# Side-chain swaps in a minibinder against a Leptospira transcriptional regulator

The target was a transcriptional regulator from Leptospira.

Target sequence: MAKDTRDLILKTSLKLFSEQGYHGTTMRQVASKAGISLGLAYRYFDSKEAILEGIIESHDKILKRYIPDEIVTNPRREDLIVNVSESLISLVKENEDYLRLYWNLMLQPKIHRLKRRNIHLVNMIFFETSKKTIRSVKPNYSEFEIKNLASTTIGYMINYLTNKKEFSLDDFRNYLLFTLKNT

Starting binder sequence: SERARRIRELIDRIFEIMDEYKRNQETATDEEVEETKNALVDTQLQIAELYEPGAGLTFALLMYFIRSLKLF

A model of the two together, with the target as the first chain:
């Protein structure tokens, strides 16, 4: 019961934040859309910032879902390229609202204050160690090349999210297959 | 298989290391941060070595992209 209400607020808020913007959404609108009183909404979350932190936390918990058995059991490069591409496609397809919200917020001048320093530090360590791992496996792969791949991949994702008439999910899949084959 | 089970255990270890760091990062010393970085690199390299050459790179790129796309 209480868990269901908390999750309802998070899901409702994610939808509203994604559709009308984080700053354009009020606690009153969240409560109204969720079908609960404003007072009840405040019992679960002190502020929009607290809701946003809950949304981010909930999406952190599902990351392992995108490393399925097909990726773990398949040692061959050709098969892994296909399975990794499909996993990244699934991540984008299943989390469109979250990704749209997140990247909208990343473009705001005050986002580092909203996301908390802790979240940024965790990401920095993971990015640093992942780049180090990649370069250990392929020493001639420069940091620029790694950054270029990441930037282009994010660009295709954003184009898909914001301009589906010109950028389909199949376009993103083809980009991933091409890019991974050429690494 | 034994290889697949080992890879899954190492993936779980990566997430455990990150979760522990998230809980402790406000009080972590520089030494503890460096130990965390070393453990993450070592664990990721162990996974990469369990794949064929080239395939290990593809897995490492998956780990990098998952975080880059979702920025947690």
């Amino acid at each position: 019961m209480a868990k269901d209400t908390r999750d309802l607020i998070l899901k409702t808020s994610l939808k509203l934040f994604s559709e009308q913007g984080y700053h354009g959404t009020t606690m009153r609108q969240v409560a109204s859309k969720a079908g609960i009183s404003l007072g009840l909404a405040y019992r679960y979350f002190d502020s929009k910032e607290a809701i946003l932190e809950g949304i981010i936390e909930s999406h952190d918990k599902i990351l392992k879902r995108y490393i399925p058995d097909e990726i773990v059991t398949n040692p061959r490069r050709e098969d892994l390229i296909v399975n990794v591409s499909e996993s990244l496609i699934s991540l984008v397809k299943e989390n469109e609202d979250y990704l749209r919200l997140y990247w909208n917020l990343m473009l705001q001048p005050k986002i580092h204050r909203l996301k908390r320093r802790n979240i940024h530090l965790v990401n920095m360590i993971f990015f640093e160690t992942s780049k180090k791992t990649i370069r250990s496996v392929k020493p001639n792969y420069s940091e620029f090349e790694i950054k270029n791949l990441a930037s282009t991949t994010i660009g295709y994702m954003i184009n898909y999210l914001t301009n589906k008439k010109e950028f389909s999910l199949d376009d993103f899949r083809n980009y991933l297959l091409f890019t991974l084959k050429n690494t | 298989s034994e290889r697949a089970r080992r890879i899954r255990e190492l993936i779980d270890r990566i997430f455990e290391i990150m979760d522990e760091y998230k809980r402790n990062q406000e009080t972590a010393t520089d030494e503890e941060v460096e130990e965390t970085k070393n453990a993450l690199v070592d664990t990721q390299l162990q996974i990469a070595e369990l794949y064929e050459p080239g395939a290990g790179l593809t897995f490492a790129l998956l780990m990098y992209f998952i975080r880059s796309l979702k920025l947690f």

All structures and effects on binding were computed with a model, and none was measured.

## Step 1. Tyr51Phe and Lys70Glu

The Tyr51Phe/Lys70Glu variant's predicted affinity was lower than that of its parent, the starting binder. Phe51, in a binder loop, still touched target Pro75 and Leu80 but lacked the hydrogen bond to the Ile71 backbone. In helix 3, Glu70 left target His59, Leu91 and Tyr98 for Tyr102 and Asn123. Either change could have been responsible, and neither was kept.

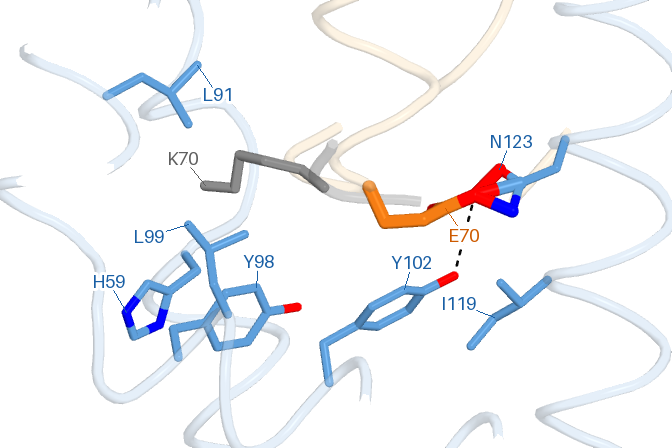
Lys70Glu, with the old side chain in gray, the new one in orange, and target residues including His59, Tyr98, Tyr102 and Asn123 in blue. In every panel, a dashed line is a polar contact in that particular model; the text goes by what most predictions agree on, which may be fewer bonds.

## Step 2. Leu45Phe and Leu61Gln

Per the model, Leu45Phe with Leu61Gln probably lowered affinity greatly, and the variant could not be placed reliably. In the parent, Leu45 of helix 2 met target Thr133 and Ser136, while Leu61 of helix 3 lay against Ile134, Leu180 and Thr183. A polar amide may have suited that largely nonpolar patch poorly, or the added ring may have crowded its neighbors.

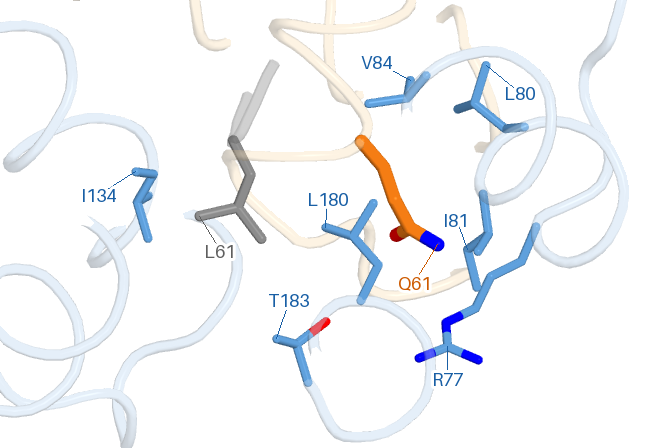
Leu61Gln laid onto the parent's pose, near target Ile134, Leu180 and Thr183.

## Step 3. Phe59Leu and Lys70Met

With Phe59Leu and Lys70Met, both in helix 3, the complex was predicted to form less readily. Phe59 had rested on target Ile71, which the smaller leucine only grazed. Met70 found nonpolar partners in target Ile62, Leu91, Tyr98 and Leu99, but gave up lysine's hydrogen bond to the His59 backbone.

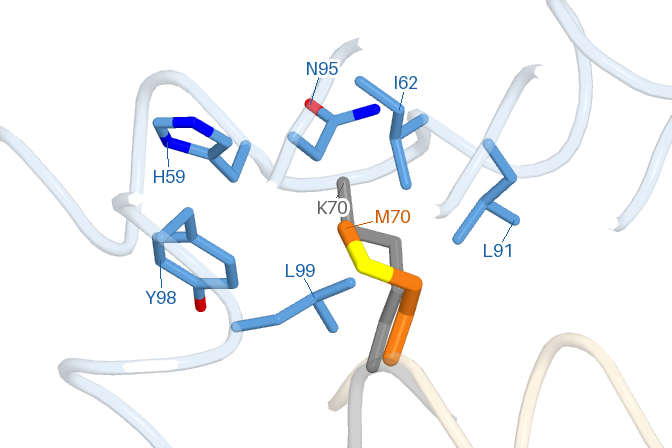
Lys70Met among target His59, Ile62, Leu91, Tyr98 and Leu99.

## Step 4. Lys22Ala and Leu57Ser

The Lys22Ala/Leu57Ser variant's computed affinity fell far below the parent's. Ala22, in helix 1, could not maintain the salt bridge to target Asp60. Ser57, in helix 3, stayed against target Lys138 but lost Thr183. Shortening these side chains removed both a charge pair and nonpolar surface, either a plausible cost.

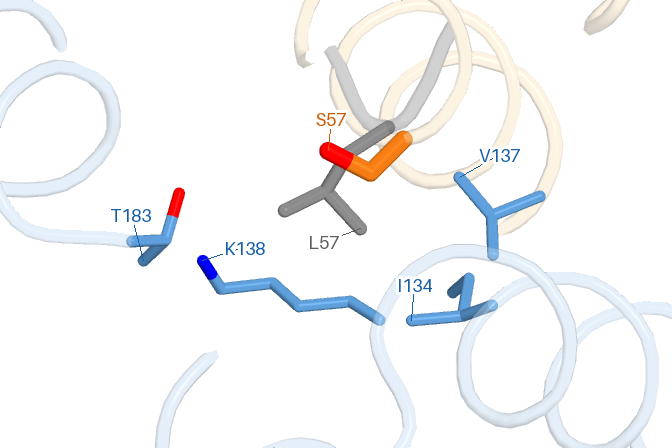
Leu57Ser beside target Ile134, Lys138 and Thr183.

## Step 5. Leu61Gly and Tyr64Phe

According to the model, Leu61Gly with Tyr64Phe probably weakened binding sharply. Glycine, having no side chain, lost the contacts with target Ile134, Leu180 and Thr183, and may also have loosened helix 3. Phe64 retained most of tyrosine's partners, including target Phe127 and Ala150. This pointed toward position 61, although the swaps were not separated.

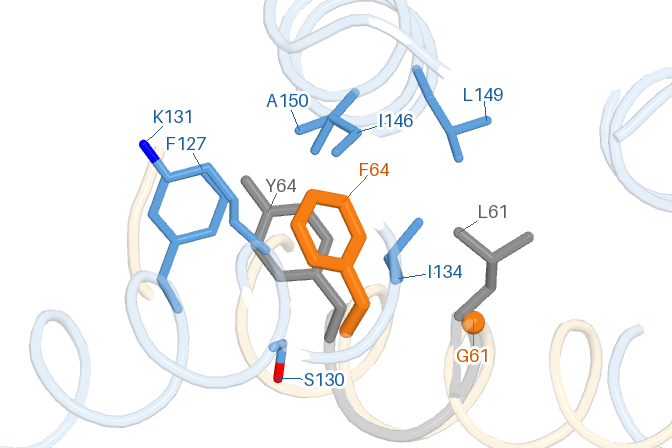
Tyr64Phe and Leu61Gly with target Phe127, Ile134, Ile146 and Ala150.

## Step 6. Gln44Leu and Glu52Ser

After Gln44Leu and Glu52Ser, the complex was expected to form much less readily, and no dependable structure emerged. Gln44 of helix 2 had touched target Thr133, and the loop residue Glu52 had touched target Pro75 and Arg76. These modest contacts did not explain so large a loss.

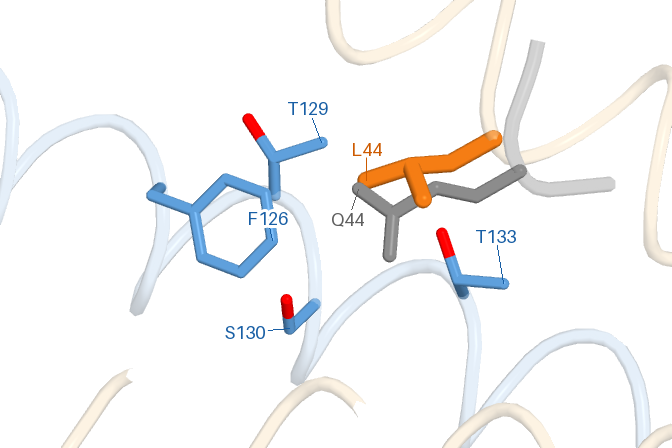
Gln44Leu near target Thr129, Ser130 and Thr133.

## Step 7. Leu62Asp and Ser68Asn

The Leu62Asp/Ser68Asn variant had a far lower modelled affinity than the parent, and its placement was uncertain. In helix 3, Leu62 had nestled among target Ile67, Ile71, Val84 and Leu88, while Ser68 met Phe127. Burying a carboxylate among hydrocarbon side chains was probably costly, though the larger asparagine may have contributed.

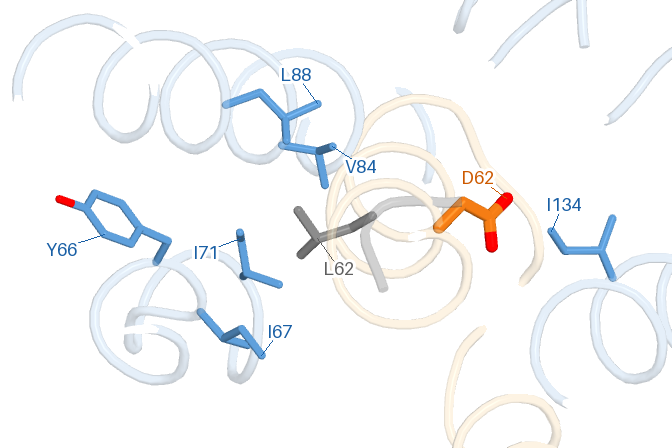
Leu62Asp laid onto the parent's pose, among target Ile67, Ile71, Val84 and Leu88.

## Step 8. Glu16Arg and Tyr51Leu

Per the model, Glu16Arg with Tyr51Leu probably boosted affinity. Position 16, in helix 1, had no lasting target contact before or after. Leu51 kept target Pro75 but lost Leu80 and the hydrogen bond to the Ile71 backbone, so that bond appeared dispensable. The whole binder shifted, bringing its Ile7 against target Ile71 and its Tyr21 against target Phe126. The local contacts did not account for the gain. Both swaps were carried forward in the new parent.

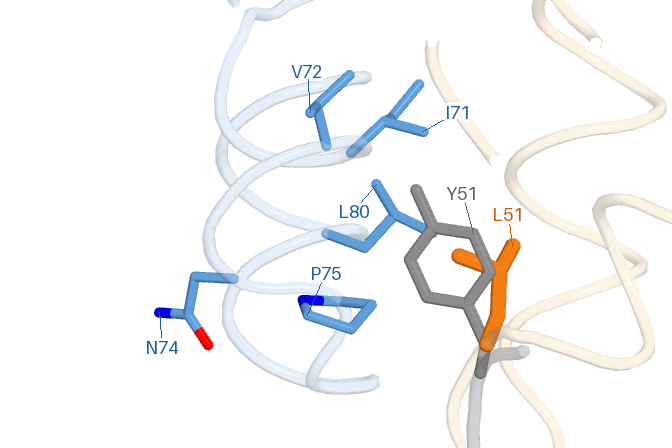
Tyr51Leu beside target Ile71, Pro75 and Leu80.

## Step 9. Leu69Met and Leu71Ile

With Leu69Met and Leu71Ile, the complex was predicted to form far less readily than the new parent's. Near the end of helix 3, Met69 kept target Leu91 and Leu99 but lost Leu63 and Tyr102. Binder position 71 left target Phe126 and merely brushed Arg117. Both swaps preserved nonpolar character, suggesting that shape mattered here.

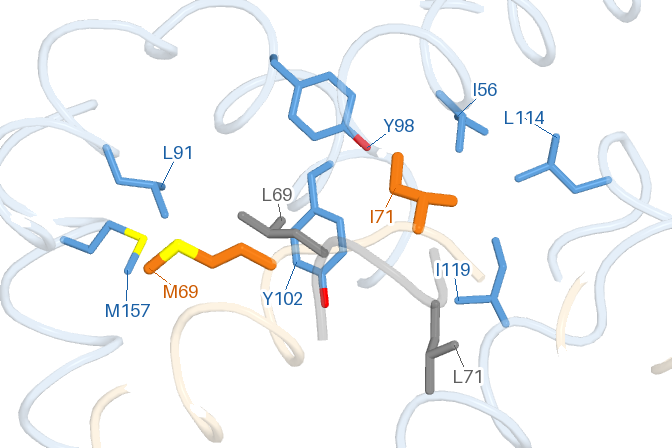
Leu69Met and Leu71Ile with target residues including Leu91, Tyr98 and Tyr102.

## Step 10. Tyr64Arg

The Tyr64Arg variant's predicted affinity was far below the parent's. The tyrosine had lain against target Phe127, Ala150 and Ile154, whereas arginine found no stable partner and the binder moved. This single swap suggested that the nonpolar patch accommodated a ring much better than a flexible, charged chain.

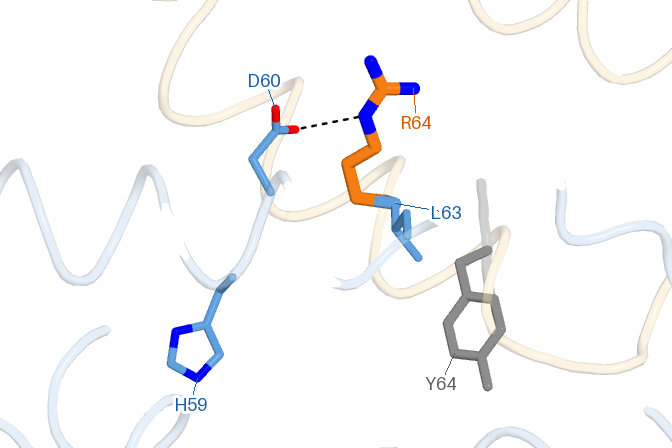
Tyr64Arg, with the parent laid onto the new pose, and target His59, Asp60 and Leu63.

## Step 11. Ile7Phe and Leu61Ile

The model indicated that Ile7Phe with Leu61Ile probably reduced affinity. Phe7, in helix 1, kept target Ile71 and Val72 and added Ile67 and Asp69. Ile61 touched target Leu149 and Leu180, just as leucine had. These contacts left the loss unexplained, and showed that touching more residues need not help.

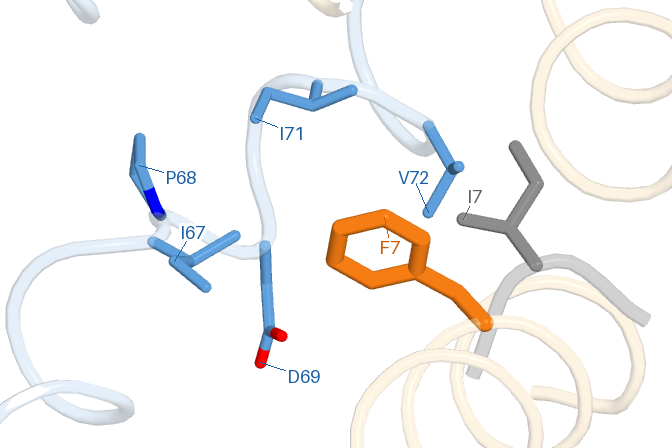
Ile7Phe against target Ile67, Asp69, Ile71 and Val72.

## Step 12. Glu52Asp

After Glu52Asp, the complex was expected to form less readily. Glu52 had lain along target Arg76 and Arg77, with hydrogen bonds to the backbones of Pro75 and Arg77. Aspartate bonded to target Asn74 instead, and the binder shifted. Since charge was unchanged, glutamate's extra reach was the likely advantage.

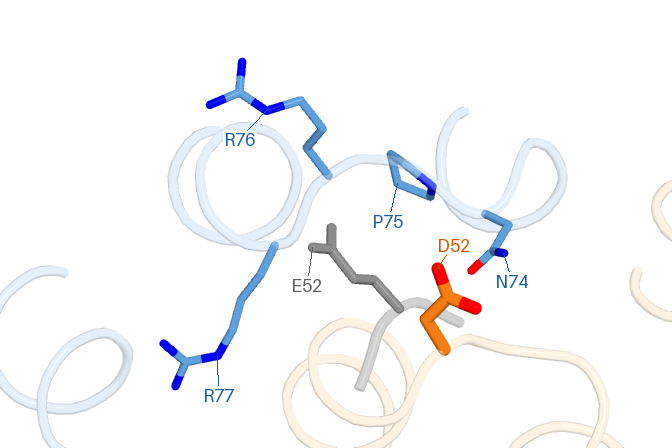
Glu52Asp beside target Asn74, Pro75, Arg76 and Arg77.

## Step 13. Phe59Asp

The Phe59Asp variant's computed affinity was much lower than the parent's, with no trustworthy bound structure. The ring had covered target Ile71, a nonpolar surface offering nothing to offset the desolvation of a carboxylate. Step 3 was also consistent with a preference for a large hydrophobic residue here.

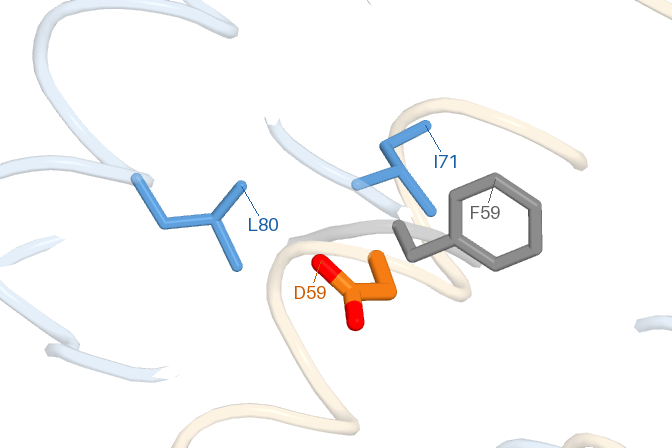
Phe59Asp near target Ile71 and Leu80.

## Step 14. Pro53Phe and Tyr64Leu

Per the model, Pro53Phe with Tyr64Leu probably cut affinity steeply. Loop position 53 only skimmed the target, at Arg77 before and Val137 after. As the binder shifted, Leu64 kept target Phe127 and Ala150, added Ser130, Ile134 and Ile146, and lost Ile154. Losing either proline's rigidity or tyrosine's ring could have been the cause.

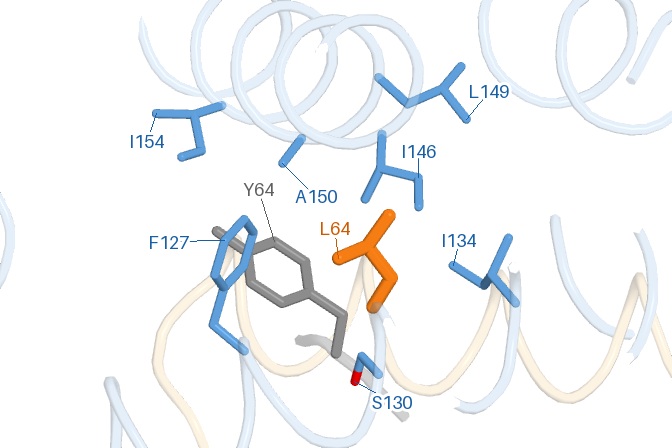
Tyr64Leu among target Phe127, Ile134, Ala150 and Ile154.

## Step 15. Ile7Asp and Asp12Tyr

With Ile7Asp and Asp12Tyr, both in helix 1, the complex was predicted to form far less readily, and its geometry was unresolved. The first swap put a charge where isoleucine had met target Ile71 and Val72. The second removed the salt-bridge partner of target Lys64. Either could have unseated the helix.

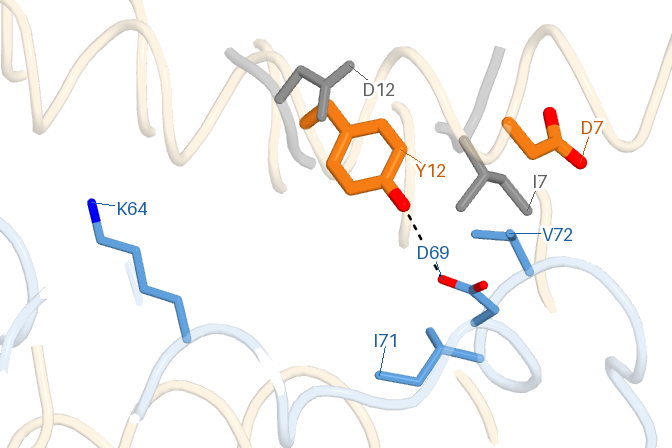
Ile7Asp and Asp12Tyr with target Lys64, Asp69, Ile71 and Val72.

## Step 16. Arg67Ile

The Arg67Ile variant's predicted affinity was higher than the parent's. Arg67, in helix 3, had touched target Phe126 and Thr129 and hydrogen-bonded to Ser130. Isoleucine settled against target Val122 and Ile125 instead, where a compact nonpolar group was probably easier to bury than a charge. Binder Tyr21 also gained a hydrogen bond to target Asn118. This variant became the parent.

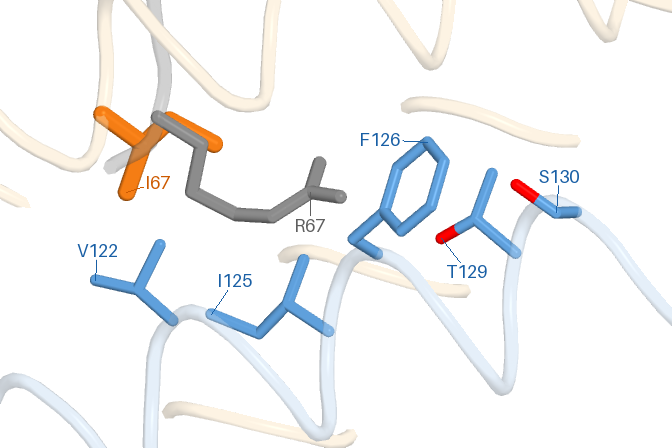
Arg67Ile beside target Val122, Ile125, Phe126 and Ser130.

## Step 17. Arg3Phe and Lys70Ser

According to the model, Arg3Phe with Lys70Ser probably left affinity about the same. In helix 1, Phe3 traded a hydrogen bond to the target Thr73 backbone and contact with Pro75 for contacts with Val72 and Asn74. Ser70 replaced a salt bridge to target Asp60 with a hydrogen bond. The effects may have been small or offsetting, and the parent was retained.

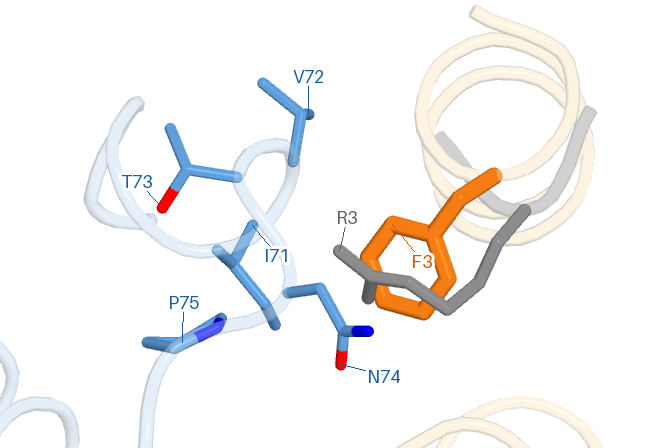
Arg3Phe near target Val72, Thr73, Asn74 and Pro75.

## The resulting design

The best design carried Glu16Arg, Tyr51Leu and Arg67Ile. It was predicted to bind far better than the starting binder, with a confidently modelled interface.

Final binder sequence: SERARRIRELIDRIFRIMDEYKRNQETATDEEVEETKNALVDTQLQIAELLEPGAGLTFALLMYFIISLKLF

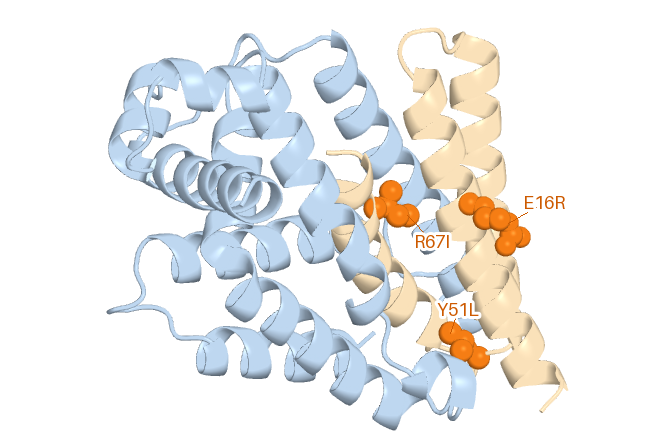
The final complex, with the target pale blue, the binder pale orange, and side chains that differ from the start as orange spheres.

## What the predictions favored

The predictions favored a largely hydrophobic helix 3 at the center of the interface. Single swaps supported binder Phe59 against target Ile71, Tyr64 against target Ala150 and Ile154, and Ile67 against target Val122 and Ile125. Paired swaps suggested, less directly, keeping leucines at binder positions 57, 61, 62, 69 and 71.

Around this core, binder position 52 favored glutamate, long enough to reach the target Arg77 backbone, and position 51 accepted leucine. The best design also kept a nonpolar Ile7 and salt bridges from binder Asp12 and Lys22 to target Lys64 and Asp60, respectively, although none was tested alone.

The changes to avoid were charged or polar groups facing nonpolar patches and truncation of core side chains. Even conservative swaps often lowered predicted affinity, so length and shape appeared to matter alongside chemical class.